# Designing a minibinder against a DUF6575 domain

The target was the DUF6575 domain-containing protein from Chloroflexota.

Target sequence: MLSEIKGTLLPKPPLRRLSLDLVLDYYDRPRILLERDPEGQLYLVWWSDEDGDLERWICLPLGKSRLLAISSGAMSPREAMDNPEDGYLLAVDTDTTDTIVRAVKTTTAAFPQDALPRPEATLIIPMPVSL

Starting binder: MTLRELRKIMRQVKKVVKKKGFTLETLEEVADDVVKILERNGFEVTDKSVNPDEDDRSATVEAREVSNPGISQSITVEKGGRLRLLYQNTSHNQ

Predicted complex (target, then binder):
């Protein structure tokens, strides 16, 4: 069982179904994604950890300017997560059917360091994504 | 498309590669199976290419979703059966 992440537990269902805009990194499984909700809100979705049948994802809401800063390399994913535009990020646990079983509104302070992007890592997004 | 739907496709590809292996003798058959998987899942294949070189053997299949041509993906099977994926949805670009 994944360790508990401190924060505000969201009600069920915790998120609307996200649609996939881009797979940014795939290694054995999807690792880094760009997803969008039905209202057009964009999320950077980052695989964080797993234990047994559960996977933990970090979901960071992104606005247009933050997406541009990350995609150009001017801001790292870690900086964006440490300084979220809306003051939070989501820790989302999914089961083997990719169903969300828990979502917590939280910050990076709640995560072990090895479950977060390395501070020096950059992410290049070469596709023309618009909000 | 959703992450769940994408993972369903990739699980089917993994199963084919595991069953048949990815060798000089099987790479064409594996590439053809990937084409069939994508077609079964609502994609139109736009390119298939294979590299039989023993040091960087690969098969790449590119496809677009029939119902939403702004959705495209490229699945590559590499030496050792490793999978790579590119996926893009440009239907939000106006």
């Amino acid at each position: 069982m994944l360790s508990e992440i401190k924060g505000t537990l969201l009600p069920k269902p915790p998120l609307r179904r996200l649609s996939l805009d881009l797979v940014l990194d795939y290694y054995d499984r999807p690792r880094i994604l760009l997803e969008r909700d039905p209202e057009g809100q964009l999320y950077l979705v980052w695989w964080s950890d797993e234990d047994g049948d559960l996977e933990r994802w970090i979901c960071l809401p992104l606005g247009k300017s933050r997406l541009l800063a990350i995609s150009s390399g001017a801001m790292s994913p870690r900086e964006a997560m440490d300084n979220p535009e809306d003051g939070y990020l989501l820790a989302v646990d999914t089961d083997t059917t990719d169903t969300i079983v828990r979502a917590v509104k939280t910050t990076t302070a709640a995560f072990p360091q090895d479950a977060l992007p390395r501070p020096e890592a950059t992410l290049i997004i070469p596709m023309p994504v618009s909000l | 498309m959703t992450l769940r739907e994408l993972r369903k496709i990739m699980r089917q590809v993994k199963k084919v590669v595991k069953k048949k292996g990815f060798t000089l003798e099987t790479l064409e058959e594996v590439a053809d199976d990937v084409v069939k998987i994508l077609e079964r899942n609502g994609f139109e294949v736009t390119d298939k290419s294979v590299n039989p070189d023993e040091d960087d053997r690969s098969a790449t299949v590119e496809a677009r979703e029939v119902s939403n041509p702004g959705i495209s993906q490229s699945i590559t099977v590499e030496k050792g059966g490793r999978l790579r994926l590119l996926y893009q949805n440009t239907s939000h670009n106006q």

All structures and effects on binding described here were computed rather than measured, and they may be mistaken.

## Helix 1 and the binder's strands

The first step was L6Y in helix 1 of the binder, where the leucine rested against target L20. The variant ranked far lower than the starting design and was dropped. It had no reliable bound pose, possibly because the site could not accommodate an aromatic ring.

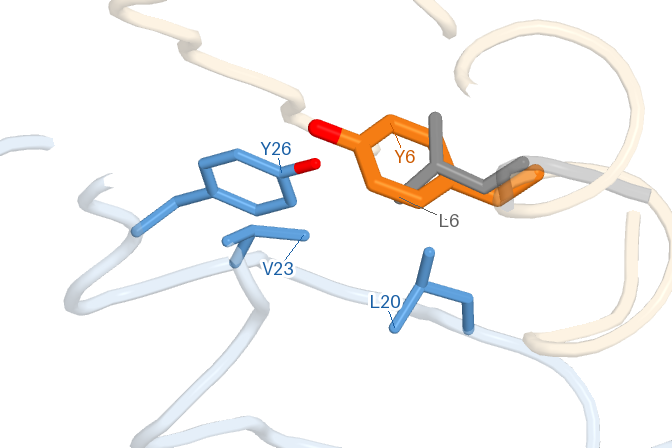
Close-up of L6Y, with the old side chain in gray, the new one in orange and target L20, V23 and Y26 in blue. Each close-up shows one of several predicted models, with close polar atoms joined by dashes; the text goes by what most predictions agree on, which may be fewer bonds.

L86Q replaced a strand 4 leucine that had no consistent contact with the target. It was predicted to strengthen binding and became the current lead. The glutamine made no lasting contact either, so the contacts did not explain the gain.

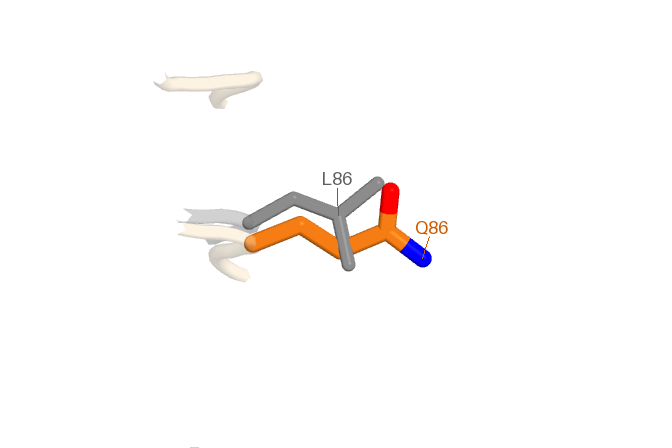
Close-up of L86Q, with no target residue near enough to draw.

G70R/I71Q changed a loop glycine and the adjoining strand 3 isoleucine, neither in regular contact with the target. The pair scored below the current lead and was discarded. Neither new residue engaged the target, while binder R7 moved away from the like charge of target R29 and packed against target D98. Nothing in these changes accounted for the drop.

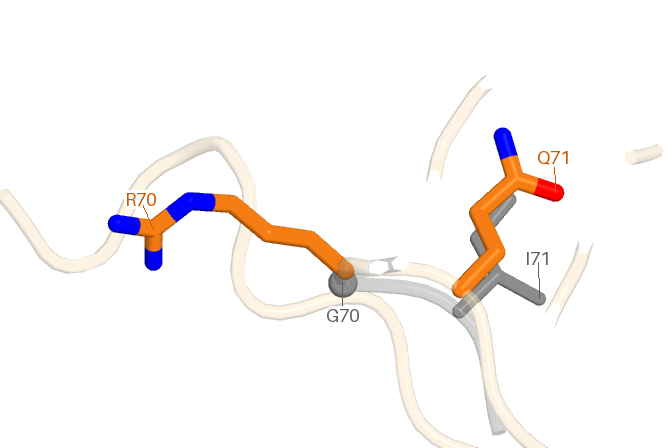
Close-up of G70R/I71Q, with no target residue within drawing range.

In L6F/R82A, the leucine beside target L20 was replaced along with a strand 4 arginine lying against target Y27. This was predicted to impair binding severely and was not kept. No dependable pose emerged. A second aromatic at position 6 again suggested crowding, although losing the arginine could also have contributed.

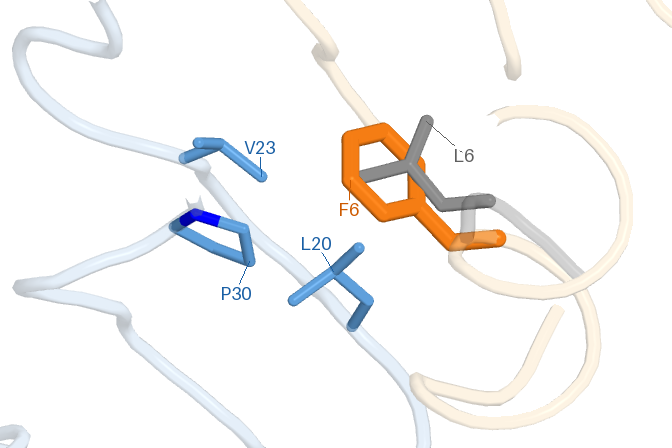
Close-up of L6F with target L20, V23 and P30.

## Strand 4 and the start of helix 1

K19E/Y87A combined substitutions in helix 1 and strand 4. Binder K19 had no stable target contact, whereas Y87 lay across target L20 to V23, hydrogen bonding to the L20 backbone and pairing backbones with V23. The variant ranked higher and took over as the current lead.

The binder shifted on the target. A87 packed against target L22 and P126, binder I71 reached target L22, and binder L3 reached target D98. Binder L6 traded target L20 for V23, and binder M1 lost its backbone bond to L20. Removing the bulky ring may have allowed a better seating. E19 stayed out of contact, but the two substitutions were never tested separately.

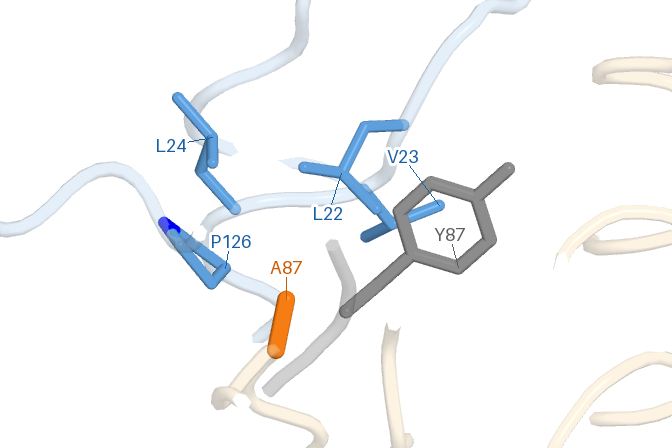
Close-up of Y87A, the old binder laid onto the new pose, with target L22, V23, L24 and P126.

R7Q altered a helix 1 arginine that touched target P30 and formed salt bridges with target E55 and D98. The design scored far below the current lead, so the arginine stayed. Glutamine kept the P30 contact, but the salt bridges vanished and binder L3 lost touch with D98. This acidic patch probably needed a long, positively charged partner.

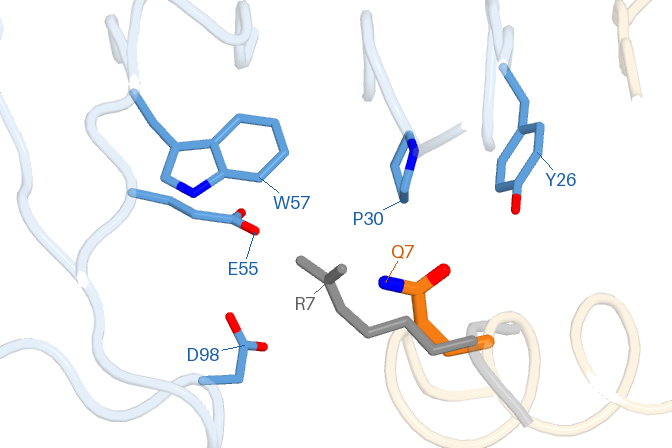
Close-up of R7Q with target Y26, P30, E55, W57 and D98.

N89Q lengthened a strand 4 asparagine that packed on target P126 and hydrogen bonded to the backbone of target M127. The ranking hardly moved, and N89 was retained. Glutamine preserved both interactions and added packing against M127, apparently to little benefit.

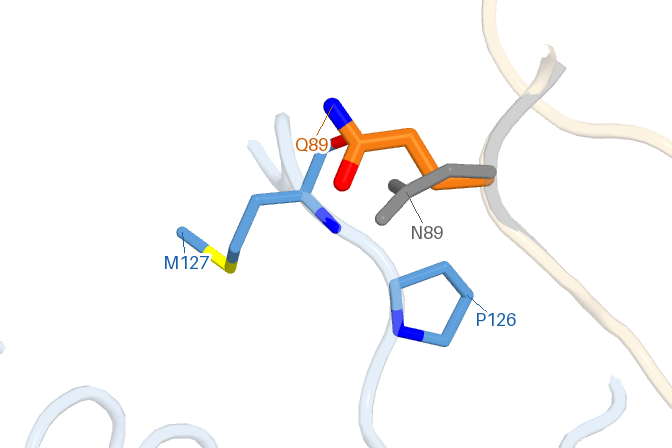
Close-up of N89Q with target P126 and M127.

Next came L3H/I71L. In helix 1, binder L3 sat against target P30, L33 and D98, while binder I71 touched target L22, P126 and P128. The pair was predicted to weaken binding greatly and was set aside.

L71 kept the same partners. H3 instead hydrogen bonded to target R17, E35 and the L18 backbone, and packed on target R17 and L20. Binder R7 lost target P30 and its salt bridge to E55. The polar histidine may have drawn the helix off its largely hydrophobic seat, though it was not tested alone.

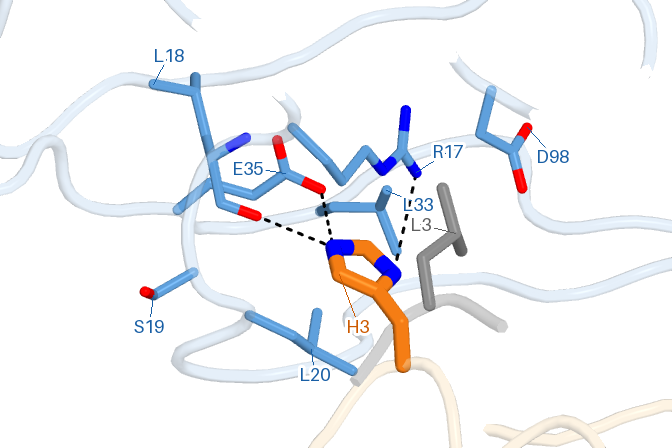
Close-up of L3H with target R17, L18, S19, L20, L33, E35 and D98.

## Around target L22 to D25

Q73Y replaced a strand 3 glutamine that only grazed target L22 and V23. It was predicted to improve binding and was carried forward as the current lead. The tyrosine packed against V23 and hydrogen bonded to its backbone. Binder A87 also paired backbones with V23, and binder L6 gained target Y26. Tyrosine probably suited this strand by offering both a nonpolar ring for the valine and a hydroxyl for the backbone.

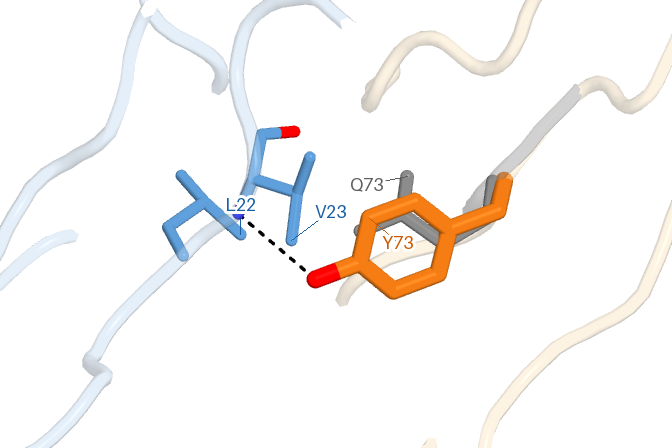
Close-up of Q73Y with target L22 and V23.

V66I/Q86R changed a loop valine with no persistent target contact and the strand 4 glutamine, which by now hydrogen bonded to target D25. The variant scored about level with the current lead and was not adopted. I66 made no steady contact, and R86 formed a salt bridge with D25. Exchanging one polar interaction for another seemed to add little.

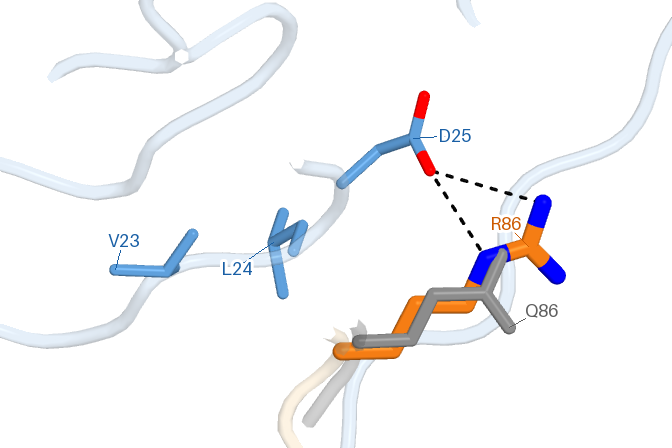
Close-up of Q86R with target V23, L24 and D25.

N89Q was then tried on the Y73 background, where the asparagine still met target P126 and the M127 backbone. Predicted binding was again essentially unchanged, and the current lead stood. As before, glutamine kept these contacts and added seemingly unimportant packing on M127.

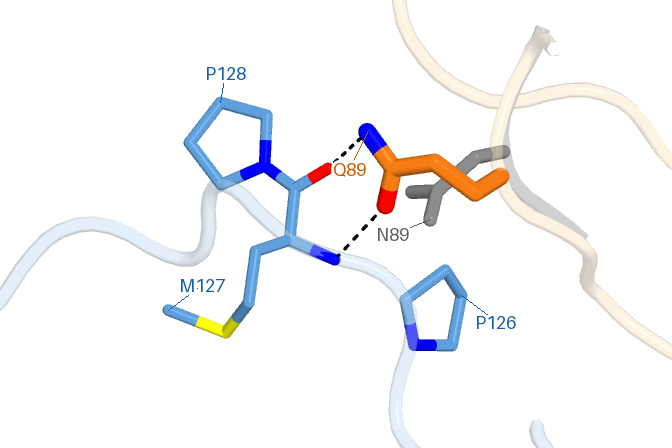
Close-up of N89Q with target P126, M127 and P128.

L6V/I71L altered binder L6, now nestled against target V23, Y26 and P30, and binder I71, which touched target L22 and P126. It ranked lower and was dropped. V6 reached only V23, and L71 only L22. Binder A87 also lost P126, although binder E78 gained a hydrogen bond to target Y27. Valine was plausibly too short to fill the site, but either substitution could have been responsible.

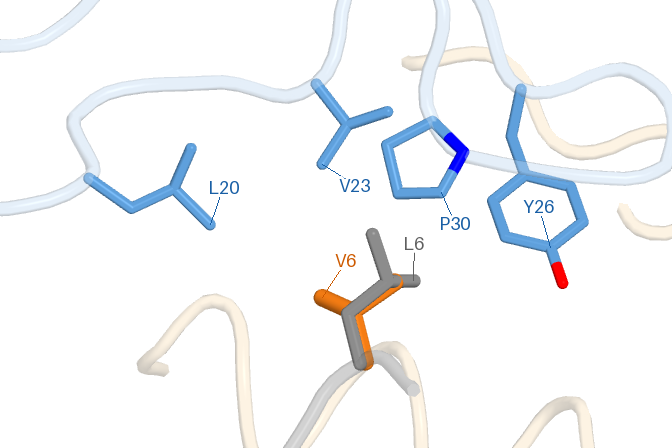
Close-up of L6V with target L20, V23, Y26 and P30.

A87K put lysine in place of the alanine that packed on target L22 and P126 and paired with the V23 backbone. Predicted binding weakened sharply, and the alanine was kept. The model found no trustworthy pose. A long, charged chain probably fitted poorly in this close, nonpolar space.

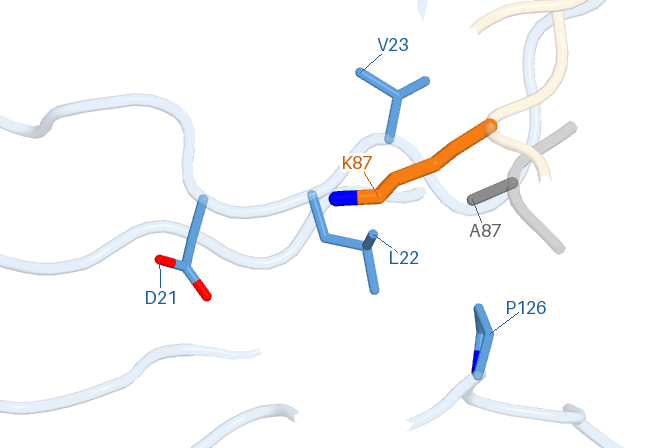
Close-up of A87K with target D21, L22, V23 and P126.

## The strands and the neighboring target loops

R84H replaced a strand 4 arginine that formed a salt bridge with target D25 and lay against target Y27. It ranked about even with the current lead, which remained in place. Histidine hydrogen bonded to D25 and still packed on Y27, perhaps covering much the same role. Binder E78 gained a hydrogen bond to Y27, while binder Q86 lost D25 and A87 lost target L22.

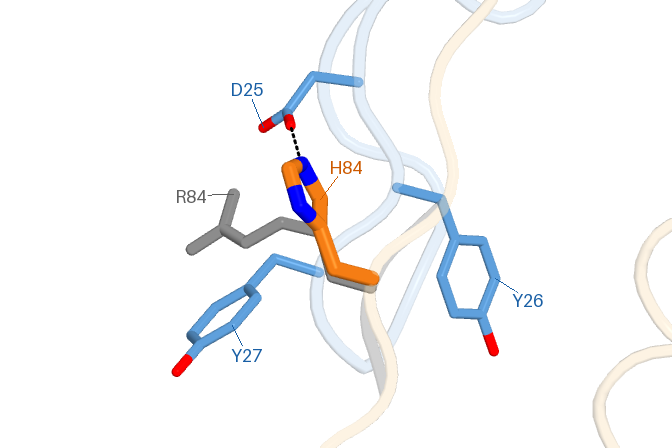
Close-up of R84H with target D25, Y26 and Y27.

I71Q, this time alone, changed the isoleucine touching target L22 and P126. It made no appreciable difference to the score and was not retained. Glutamine kept only the L22 contact, suggesting that this position's packing on P126 was dispensable.

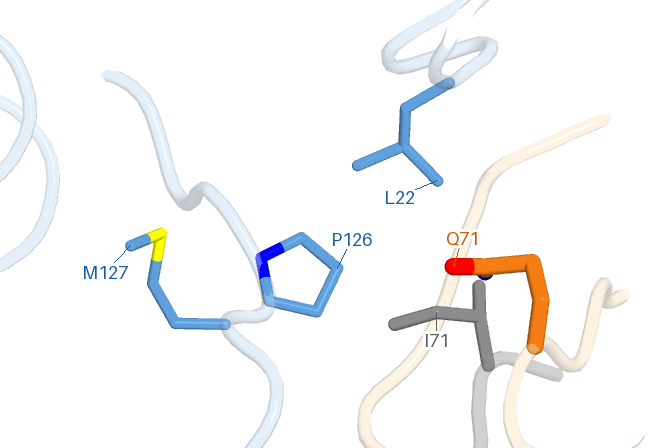
Close-up of I71Q with target L22, P126 and M127.

L83Q altered a strand 4 leucine whose backbone hydrogen bonded to target D28. The variant scored much the same, and the leucine stayed. The D28 bonds persisted, and binder E78 picked up a hydrogen bond to target Y27. Because position 83 bound through its backbone, the side chain probably mattered little.

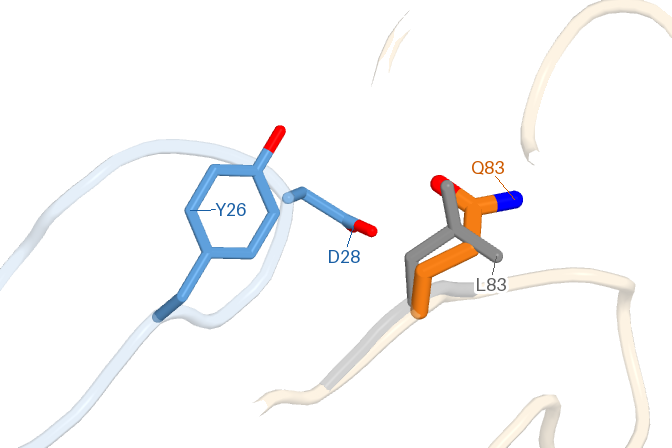
Close-up of L83Q with target Y26 and D28.

N89V returned to the asparagine beside target P126 and M127. Predicted binding held steady, and the current lead was unchanged. Valine packed on P126 without the hydrogen bond to M127, so that bond appeared unnecessary.

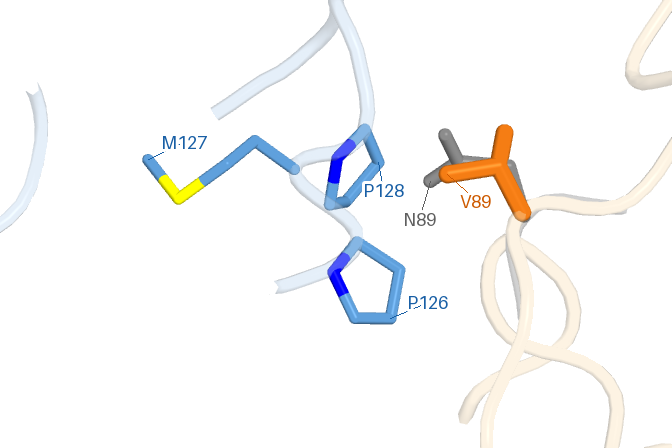
Close-up of N89V with target P126, M127 and P128.

## The complete interface

The best design carried K19E/Q73Y/L86Q/Y87A. It ranked far higher than the start, and its interface was predicted with confidence.

Final binder: MTLRELRKIMRQVKKVVKEKGFTLETLEEVADDVVKILERNGFEVTDKSVNPDEDDRSATVEAREVSNPGISYSITVEKGGRLRLQAQNTSHNQ

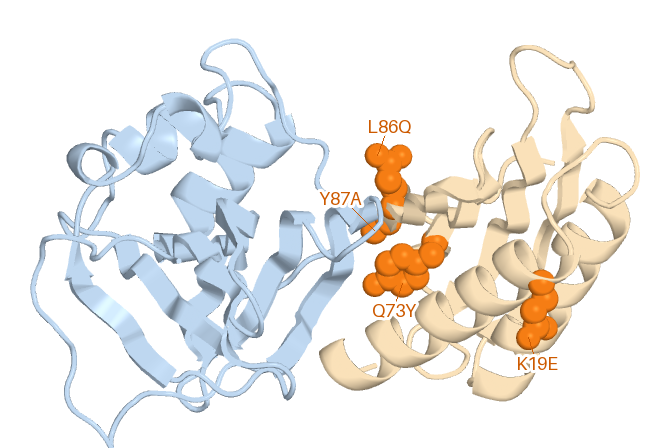
The whole final complex, with the target in pale blue, the binder in pale orange and side chains that differ from the start as orange spheres.

On helix 1, the predictions favored leucines at positions 3 and 6 which, with binder M10, covered the hydrophobic surface of target V23, Y26, P30 and L33. They also favored arginine at position 7, facing target E55 and D98.

Along the strands, they favored backbone pairing of binder 83, 85 and 87 with target D28, Y26 and V23, a small residue at 87, and tyrosine at 73 against V23. Polar side chains at 84 and 86 suited target D25, and the best design kept binder R82 against target Y27 and D28. Positions 83 and 89 tolerated the alternatives tried, and 71 accepted glutamine in the final pose.

The predictions argued against tyrosine at 6, loss of the charge at 7 and lysine at 87. Phenylalanine or valine at 6 and histidine at 3 also looked unfavorable, although each was tested only alongside another substitution.